Side-chain swaps in a minibinder against Ribonuclease P protein subunit p20

The target was Ribonuclease P protein subunit p20 from Caenorhabditis.

Target sequence: MAIRMTPSSKRFDEKTNEMRRRPPVKPSSNPNHIYITRKTNVESQSKSTEEMLNNAFDEVFIHGMGASINKALVFAMEVERRFGGSVKSDIQTSTVQCTDDIVSLLDLDQSETRHRSVSAVHVHLYRVAS

Starting binder sequence: MKVKEFLEQAAKEKDDGAIYESLLRFLESAPSFEDAVQAYALLKYVRDNGGSRKEIEEMIKLLQ

In silico complex, binder last:
């Protein structure tokens, strides 16, 4: 049976291919750097982040990439709001290079490497003295 | 939905708390990176400056 391209994507068909996303290179492994993903439980992470700012750190860094950007920004806004002005924020944006492997499910010897640029946000939350 | 149309809807809220919640929902659902960053900046401006209906209406006027 010949492999056919689907009309919904140029060379990617989820029925016959698997995308294996290589993890992005993280800039830090410090405990006060929080990476928001699709799997992040916002309520649990919010509680943990508030405990960090109250007890262990004067600042935290919240990172969101691609589809997680909106979630990361909402998360950061709500944490800052809960501190009622005793925590302030700065935002920076960046572009992250990501690598994906497209592996044929019909022929596991066939694979393709794709590169893409992904937008990211970085919110610096920091405690102010007064 | 365009940022201007959303701001016009948010400006119709009864109080400033409802305005904040509407902007937060817009940020959560913004379809592009640029919209999300803009919504965040607007939300922060509203919160940090005591965000009034008048200030939001002024922003809408600037966006035309």
């Amino acid at each position: 049976m010949a492999i056919r391209m689907t009309p919904s994507s140029k060379r990617f068909d989820e029925k016959t291919n698997e995308m294996r996303r290589r993890p992005p290179v993280k800039p830090s492994s410090n405990p006060n750097h929080i990476y928001i993903t699709r799997k992040t439980n916002v309520e649990s992470q919010s509680k943990s982040t508030e405990e960090m700012l109250n007890n262990a750190f004067d600042e935290v860094f919240i990172h969101g990439m691609g589809a997680s950007i909106n979630k990361a920004l909402v998360f950061a806004m709500e944490v800052e709001r809960r501190f009622g002005g005793s925590v302030k924020s700065d935002i920076q944006t960046s572009t992250v290079q990501c690598t994906d492997d497209i592996v044929s499910l019909l022929d596991l010897d066939q694979s393709e490497t794709r590169h893409r640029s992904v937008s990211a946000v970085h919110v610096h939350l920091y405690r102010v003295a007064s | 939905m365009k940022v201007k149309e959303f701001l016009e809807q948010a400006a119709k809220e009864k109080d400033d708390g409802a305005i904040y919640e509407s902007l937060l929902r817009f940020l959560e659902s913004a379809p592009s990176f640029e919209d999300a960053v803009q919504a965040y900046a607007l939300l922060k401006y509203v919160r940090d400056n005591g965000g009034s209906r008048k200030e939001i209406e002024e922003m809408i006027k600037l966006l035309q």

All structures and binding effects described here were predicted by a model, and none is an experimental result.

The first mutant changed the binder's phenylalanine 33 to tyrosine and arginine 47 to glutamate, and was predicted to bind more weakly than the starting design. Both positions lay in the binder's third helix, where Phe33 had rested against target Ile69, Thr93, Ser119 and Val121, and Arg47 had formed a salt bridge with target Glu80. The mutant could not be placed reliably. Facing Glu80 with another negative charge was a plausible cause, though the swaps were not tested separately.

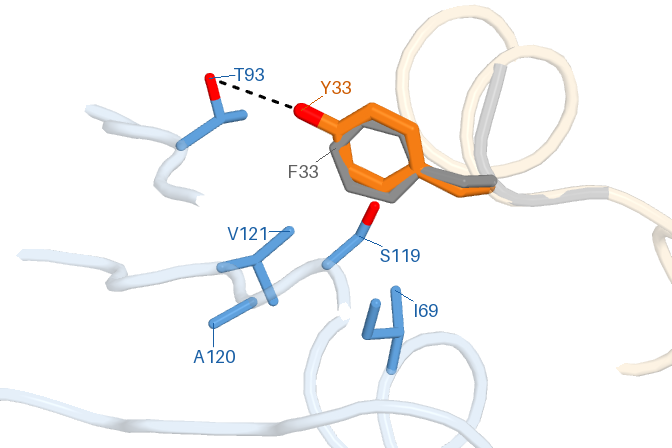
Phenylalanine 33 to tyrosine near target Ile69, Thr93 and Ser119, with the old side chain in gray, the new in orange and target residues in blue. The close-ups each come from a single predicted structure, whose polar contacts are dashed; the discussion ignores those that don't recur across predictions.

Swapping tyrosine 40 to alanine, also in the third helix, was computed to be favorable. The tyrosine had touched target Leu73, Met77 and Ile91 and hydrogen-bonded to Ser89, whereas alanine reached only Leu73 and Met77. Binder Lys44 gained contact with Met77 as binder Tyr20 lost it, and binder Asp48 no longer lay near the like charge of target Glu80. A smaller side chain may have let the helix settle more comfortably. This became the best design so far.

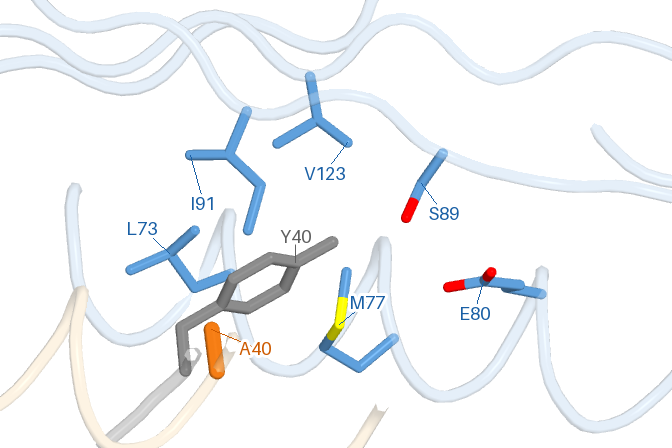
Tyrosine 40 to alanine, with target Leu73, Met77, Ser89 and Ile91.

With Ala40 carried forward, tyrosine 20 to phenylalanine together with arginine 47 to phenylalanine was inferior by the score. In the binder's second helix, Phe20 still lay against target Arg81 but lacked the hydroxyl that had bonded to Glu78. Phe47 touched target Glu80 and Arg81 but gave up the salt bridge and a hydrogen bond to the Met77 backbone. Either polar loss could have mattered.

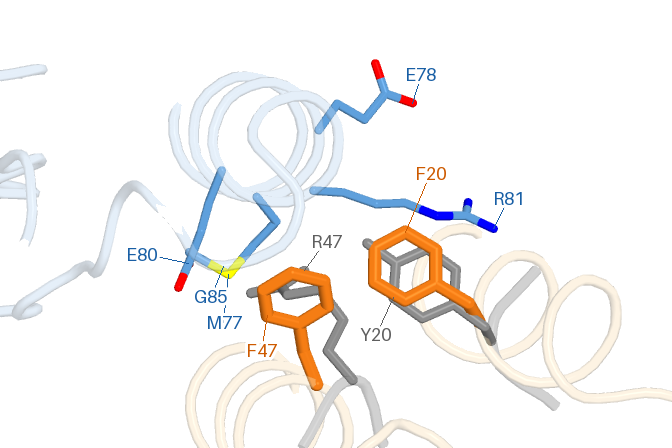
Arginine 47 to phenylalanine and tyrosine 20 to phenylalanine, with target Met77, Glu78, Glu80 and Arg81.

On its own, tyrosine 20 to phenylalanine was predicted to destabilize the complex severely, and no dependable binding arrangement emerged. This suggested that the hydrogen bond to target Glu78 was valuable. However, the preceding mutant had lacked the same hydroxyl and suffered less, a difference the contacts did not explain.

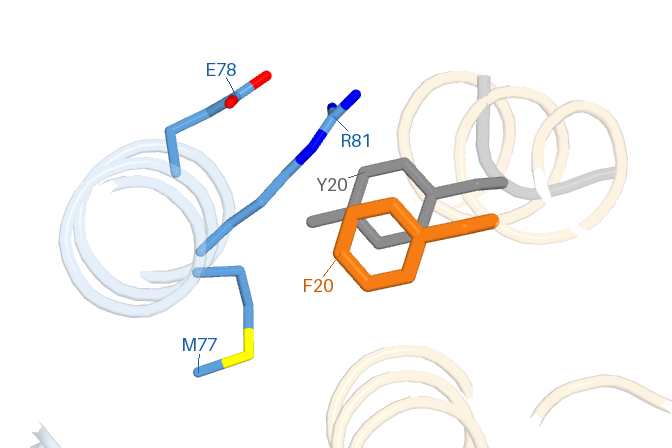
Tyrosine 20 to phenylalanine, with target Met77, Glu78 and Arg81.

Changing glutamate 55 to glycine, in the binder's fourth helix, was computed to be unfavorable. Neither residue made lasting contact with the target. Glycine tends to loosen helices, so the cost may have come through the binder's own fold.

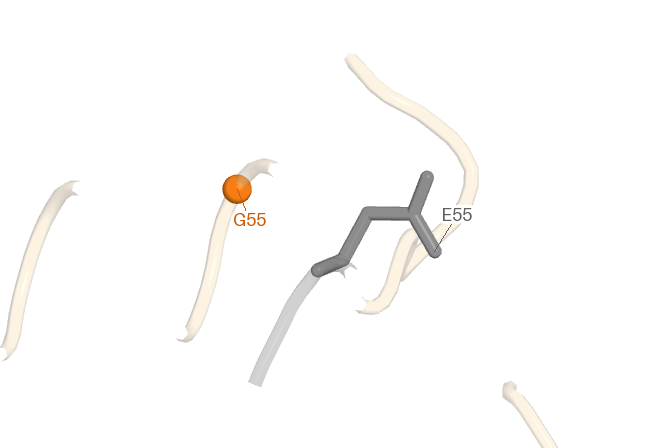
Glutamate 55 to glycine, with no target residue close enough to be drawn.

The next mutant combined leucine 27 to methionine with glutamate 28 to valine and was predicted to be very damaging. In the second helix, Leu27 had nestled against target Leu73 and Val74, and both binder residues had made backbone hydrogen bonds with target Asn70. The mutant's position on the target was uncertain. Methionine's different shape or valine's poorer fit in helices might have disturbed this patch.

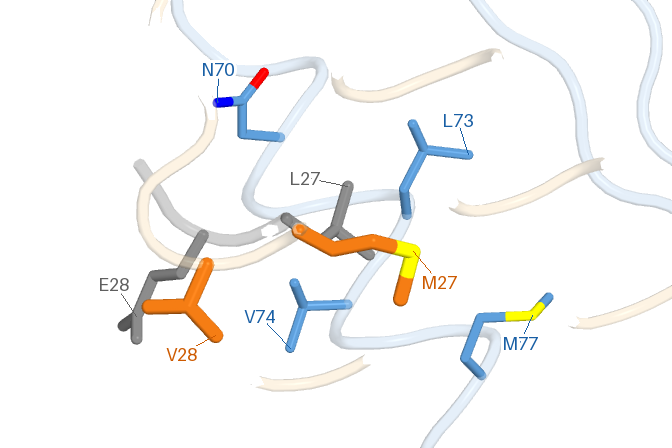
Leucine 27 to methionine and glutamate 28 to valine, with target Asn70, Leu73 and Val74.

Serine 29 to arginine with phenylalanine 33 to histidine was predicted to bind more weakly than the best design so far. Position 29, late in the second helix, only grazed target Asn70 before and after. His33 kept target Ile69 and Ser119 and gained a hydrogen bond to the Gly66 backbone, but lost Thr93, which binder Val37 now touched. A polar ring may have suited the greasy Ile69 less well, although Arg29 could also have contributed.

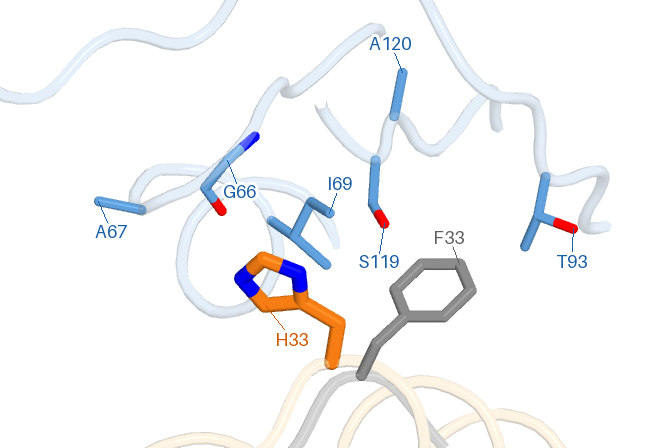
Phenylalanine 33 to histidine, with target Gly66, Ile69, Thr93 and Ser119.

Taken alone, arginine 47 to phenylalanine was computed to be unfavorable. The ring lay against target Glu80, Arg81 and Gly84, but the salt bridge and arginine's bond to the Met77 backbone were gone, and binder Asp48 again came close to Glu80. Binder Tyr20 picked up a bond to that backbone, apparently without making up the loss. The inference was that this acidic spot preferred a positive partner.

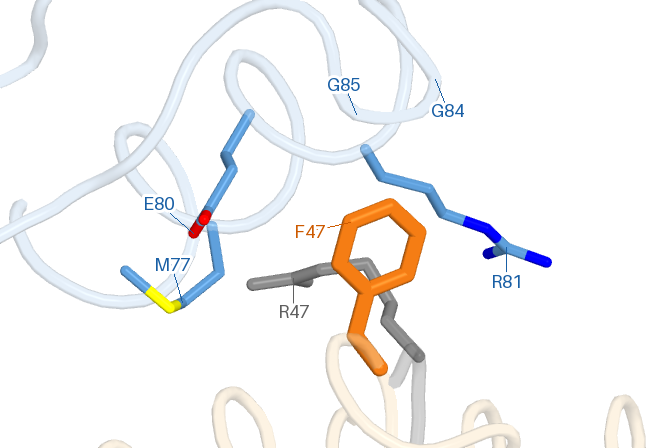
Arginine 47 to phenylalanine, with target Glu80, Arg81 and Gly84.

Pairing alanine 30 to leucine with alanine 40 to glutamate was far inferior by the score, and the model found no convincing placement. Ala30, in the loop after the second helix, had made a backbone hydrogen bond with target Asn70, while Ala40 had faced target Leu73 and Met77. Burying a charge against those hydrophobic residues would be costly, but leucine might also have crowded the loop.

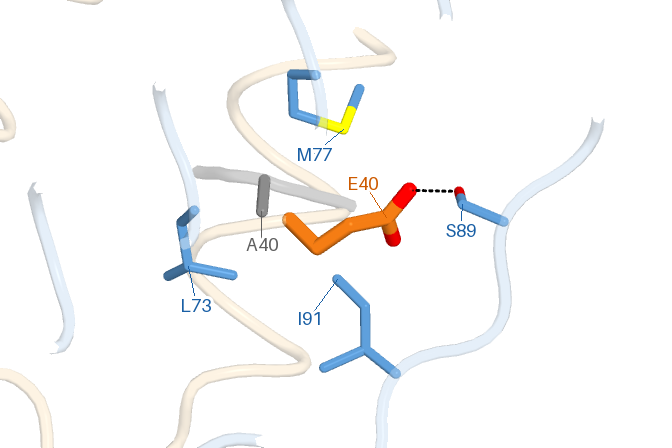
Alanine 40 to glutamate, with target Leu73, Met77, Ser89 and Ile91.

A mutant carrying alanine 40 to tyrosine and arginine 47 to serine was predicted to bind more weakly. Tyr40 regained its contacts with target Ile91 and Ser89, but binder Lys44 lost its bond to the Ser89 backbone and binder Asp48 approached target Glu80. The short, neutral Ser47 made no steady contact. Both the returning bulk and the missing salt bridge probably counted against it.

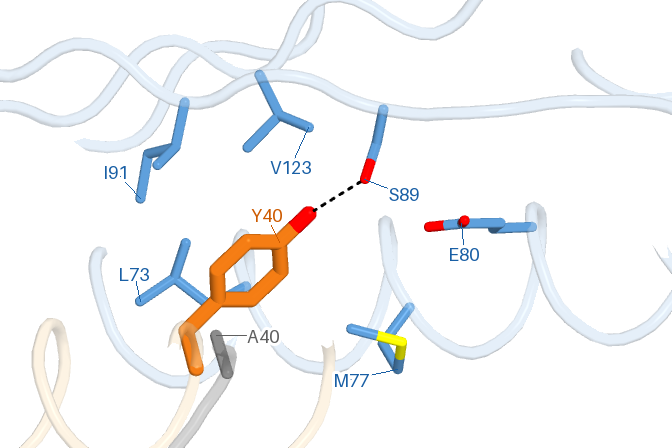
Alanine 40 to tyrosine, with target Leu73, Met77, Ser89 and Ile91.

Alanine 36 to threonine with alanine 40 to aspartate was predicted to destabilize the complex greatly. Ala36, one helical turn from Ala40, had only brushed target Asn70 and Leu73. No trustworthy arrangement was found for the mutant. As with glutamate, an acid facing target Leu73 and Met77 was a likely problem, though threonine's share remained unknown.

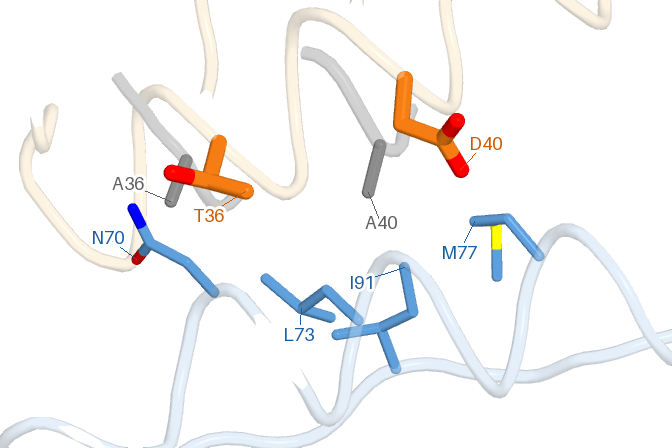
Alanine 40 to aspartate and alanine 36 to threonine, laid onto the earlier design's pose, with target Asn70, Leu73, Met77 and Ile91.

The single swap of leucine 27 to asparagine was computed to be highly unfavorable, leaving the binder's placement in doubt. Leucine had covered target Leu73 and Val74, and a shorter, polar amide was presumably a poor substitute on that nonpolar surface.

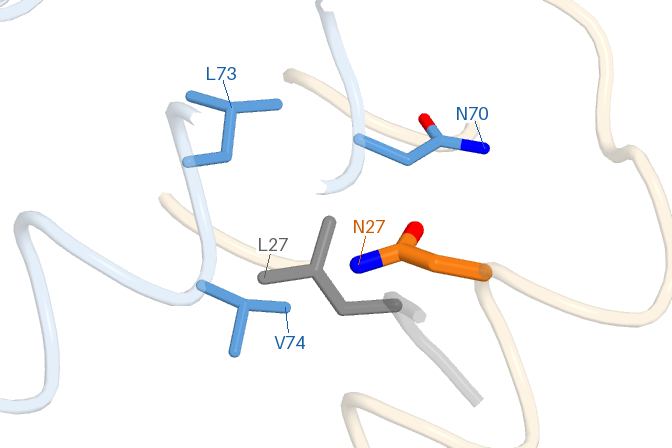
Leucine 27 to asparagine, with target Asn70, Leu73 and Val74.

Tyrosine 20 to tryptophan plus arginine 47 to lysine was predicted to be tolerated, with about the same result as the best design so far, and was not carried forward. Trp20 lost the hydrogen bond to target Glu78 but spread across Met77 and Arg81. Lys47 lost the bond to the Met77 backbone yet kept the salt bridge with target Glu80. Broader packing may have offset the lost bonds, so the link to Glu78 did not appear indispensable.

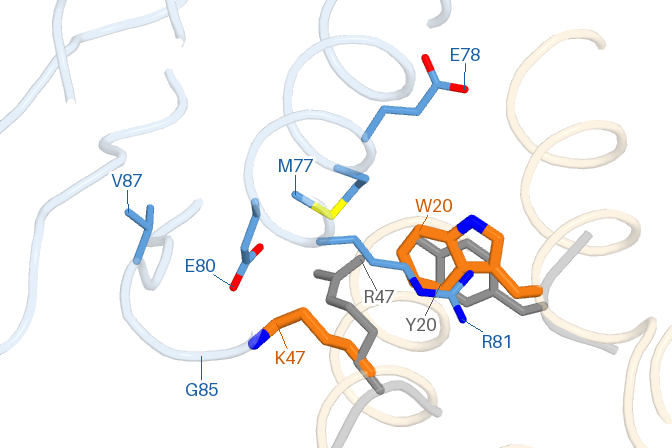
Arginine 47 to lysine and tyrosine 20 to tryptophan, with target Met77, Glu78, Glu80 and Arg81.

Changing serine 29 to tryptophan was inferior by the score. Like serine, the large ring scarcely met target Asn70, so the contacts offered no explanation.

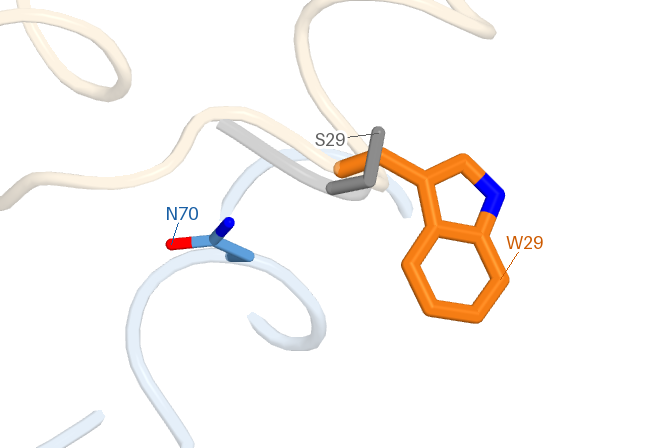
Serine 29 to tryptophan, with target Asn70.

Serine 29 to asparagine together with phenylalanine 33 to leucine was predicted to bind more tightly. Asn29 remained at the fringe of target Asn70, and Leu33 kept target Ile69 and Thr93 while letting go of Ser119. Binder Leu24 lost contact with target Val74, as did binder Ala40 with target Leu73. Leucine may have fitted beside Ile69 more neatly, but the contacts gave no clear reason for the gain, and neither swap could be credited alone. Both joined Ala40 in the best design so far.

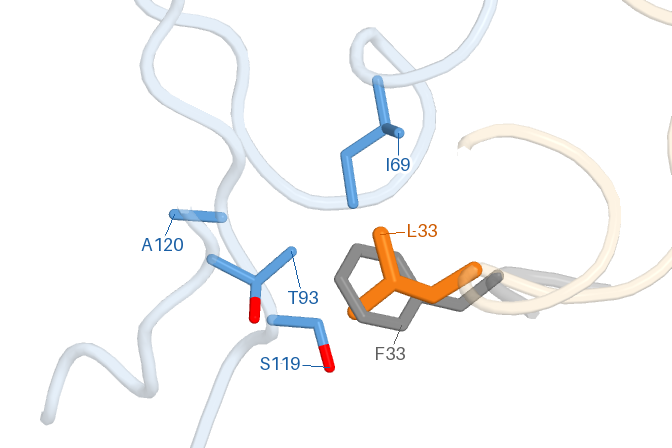
Phenylalanine 33 to leucine, with target Ile69, Thr93 and Ser119.

On that new background, glycine 51 to phenylalanine was predicted to be severely damaging. Neither residue held any contact with the target, and binder Asp48 even gained a salt bridge with target Lys88. Position 51 lay in the loop after the third helix, where the turn may have needed glycine's flexibility.

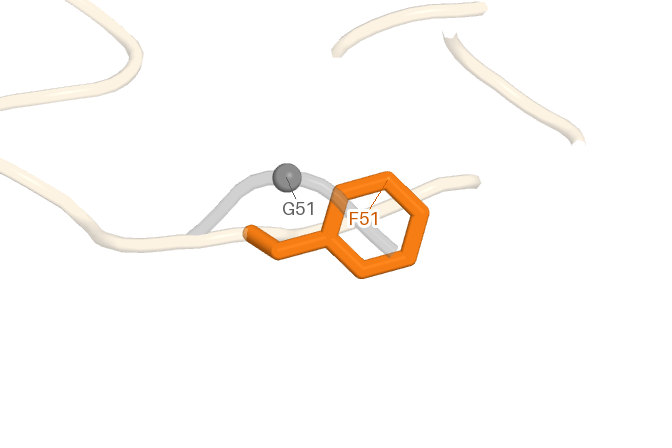
Glycine 51 to phenylalanine, with no target residue near enough to be shown.

Alanine 40 to phenylalanine with arginine 47 to phenylalanine was predicted to bind much more weakly. Phe40 added target Leu73 and Ile91 to its Met77 contact, but Phe47 touched only target Arg81 and formed no salt bridge. Binder Lys44 lost its bond to the target Ser89 backbone, and binder Asp48 paired with target Lys88 while also nearing Glu80. As with Tyr40, extra packing seemed not to repay the disturbed polar contacts.

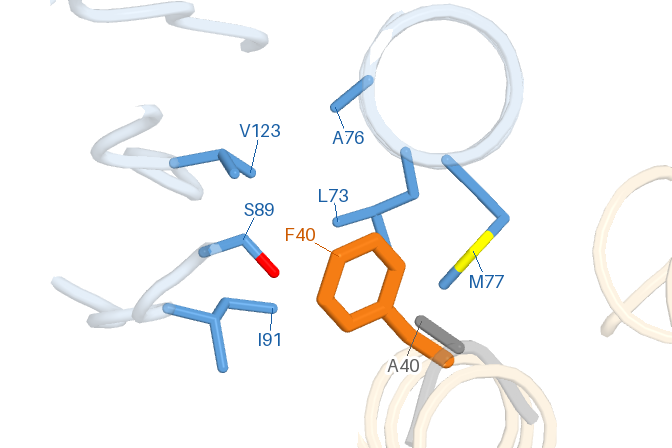
Alanine 40 to phenylalanine, with target Leu73, Met77, Ser89 and Ile91.

The best design overall carried tyrosine 40 to alanine, serine 29 to asparagine and phenylalanine 33 to leucine. It was far superior to the start by the score, and its interface was modelled with confidence.

Final binder sequence: MKVKEFLEQAAKEKDDGAIYESLLRFLENAPSLEDAVQAAALLKYVRDNGGSRKEIEEMIKLLQ

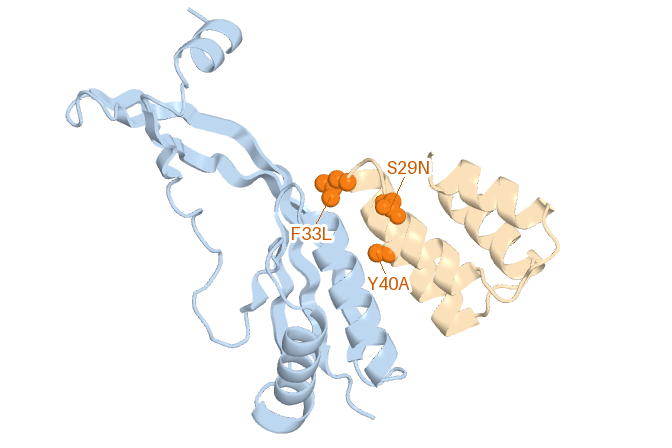
The whole final complex, with the target in pale blue, the binder in pale orange and the side chains that differ from the start as orange spheres.

Against this target, the predictions favored a binder with compact hydrophobic side chains: leucine at 27 against target Leu73 and Val74, alanine at 40 beside target Met77, and leucine at 33, tested only alongside Asn29, against target Ile69 and Thr93. They also favored a positive charge at 47 facing target Glu80, and tyrosine at 20 by target Glu78 and Arg81, with tryptophan acceptable there in combination with Lys47. The final interface further included backbone bonds from binder residues 27, 28 and 30 to target Asn70, and three binder residues that were never varied: Leu24 on target Glu78, Leu43 on Met77, and Lys44 bonded to Ser89.

The predictions weighed against aromatic or acidic residues at 40, a neutral or negative residue at 47, asparagine at 27, phenylalanine at 20 and tryptophan at 29, although the evidence on acids came only from paired swaps. Away from the interface, they favored keeping Gly51 in its loop and avoiding glycine at helical position 55.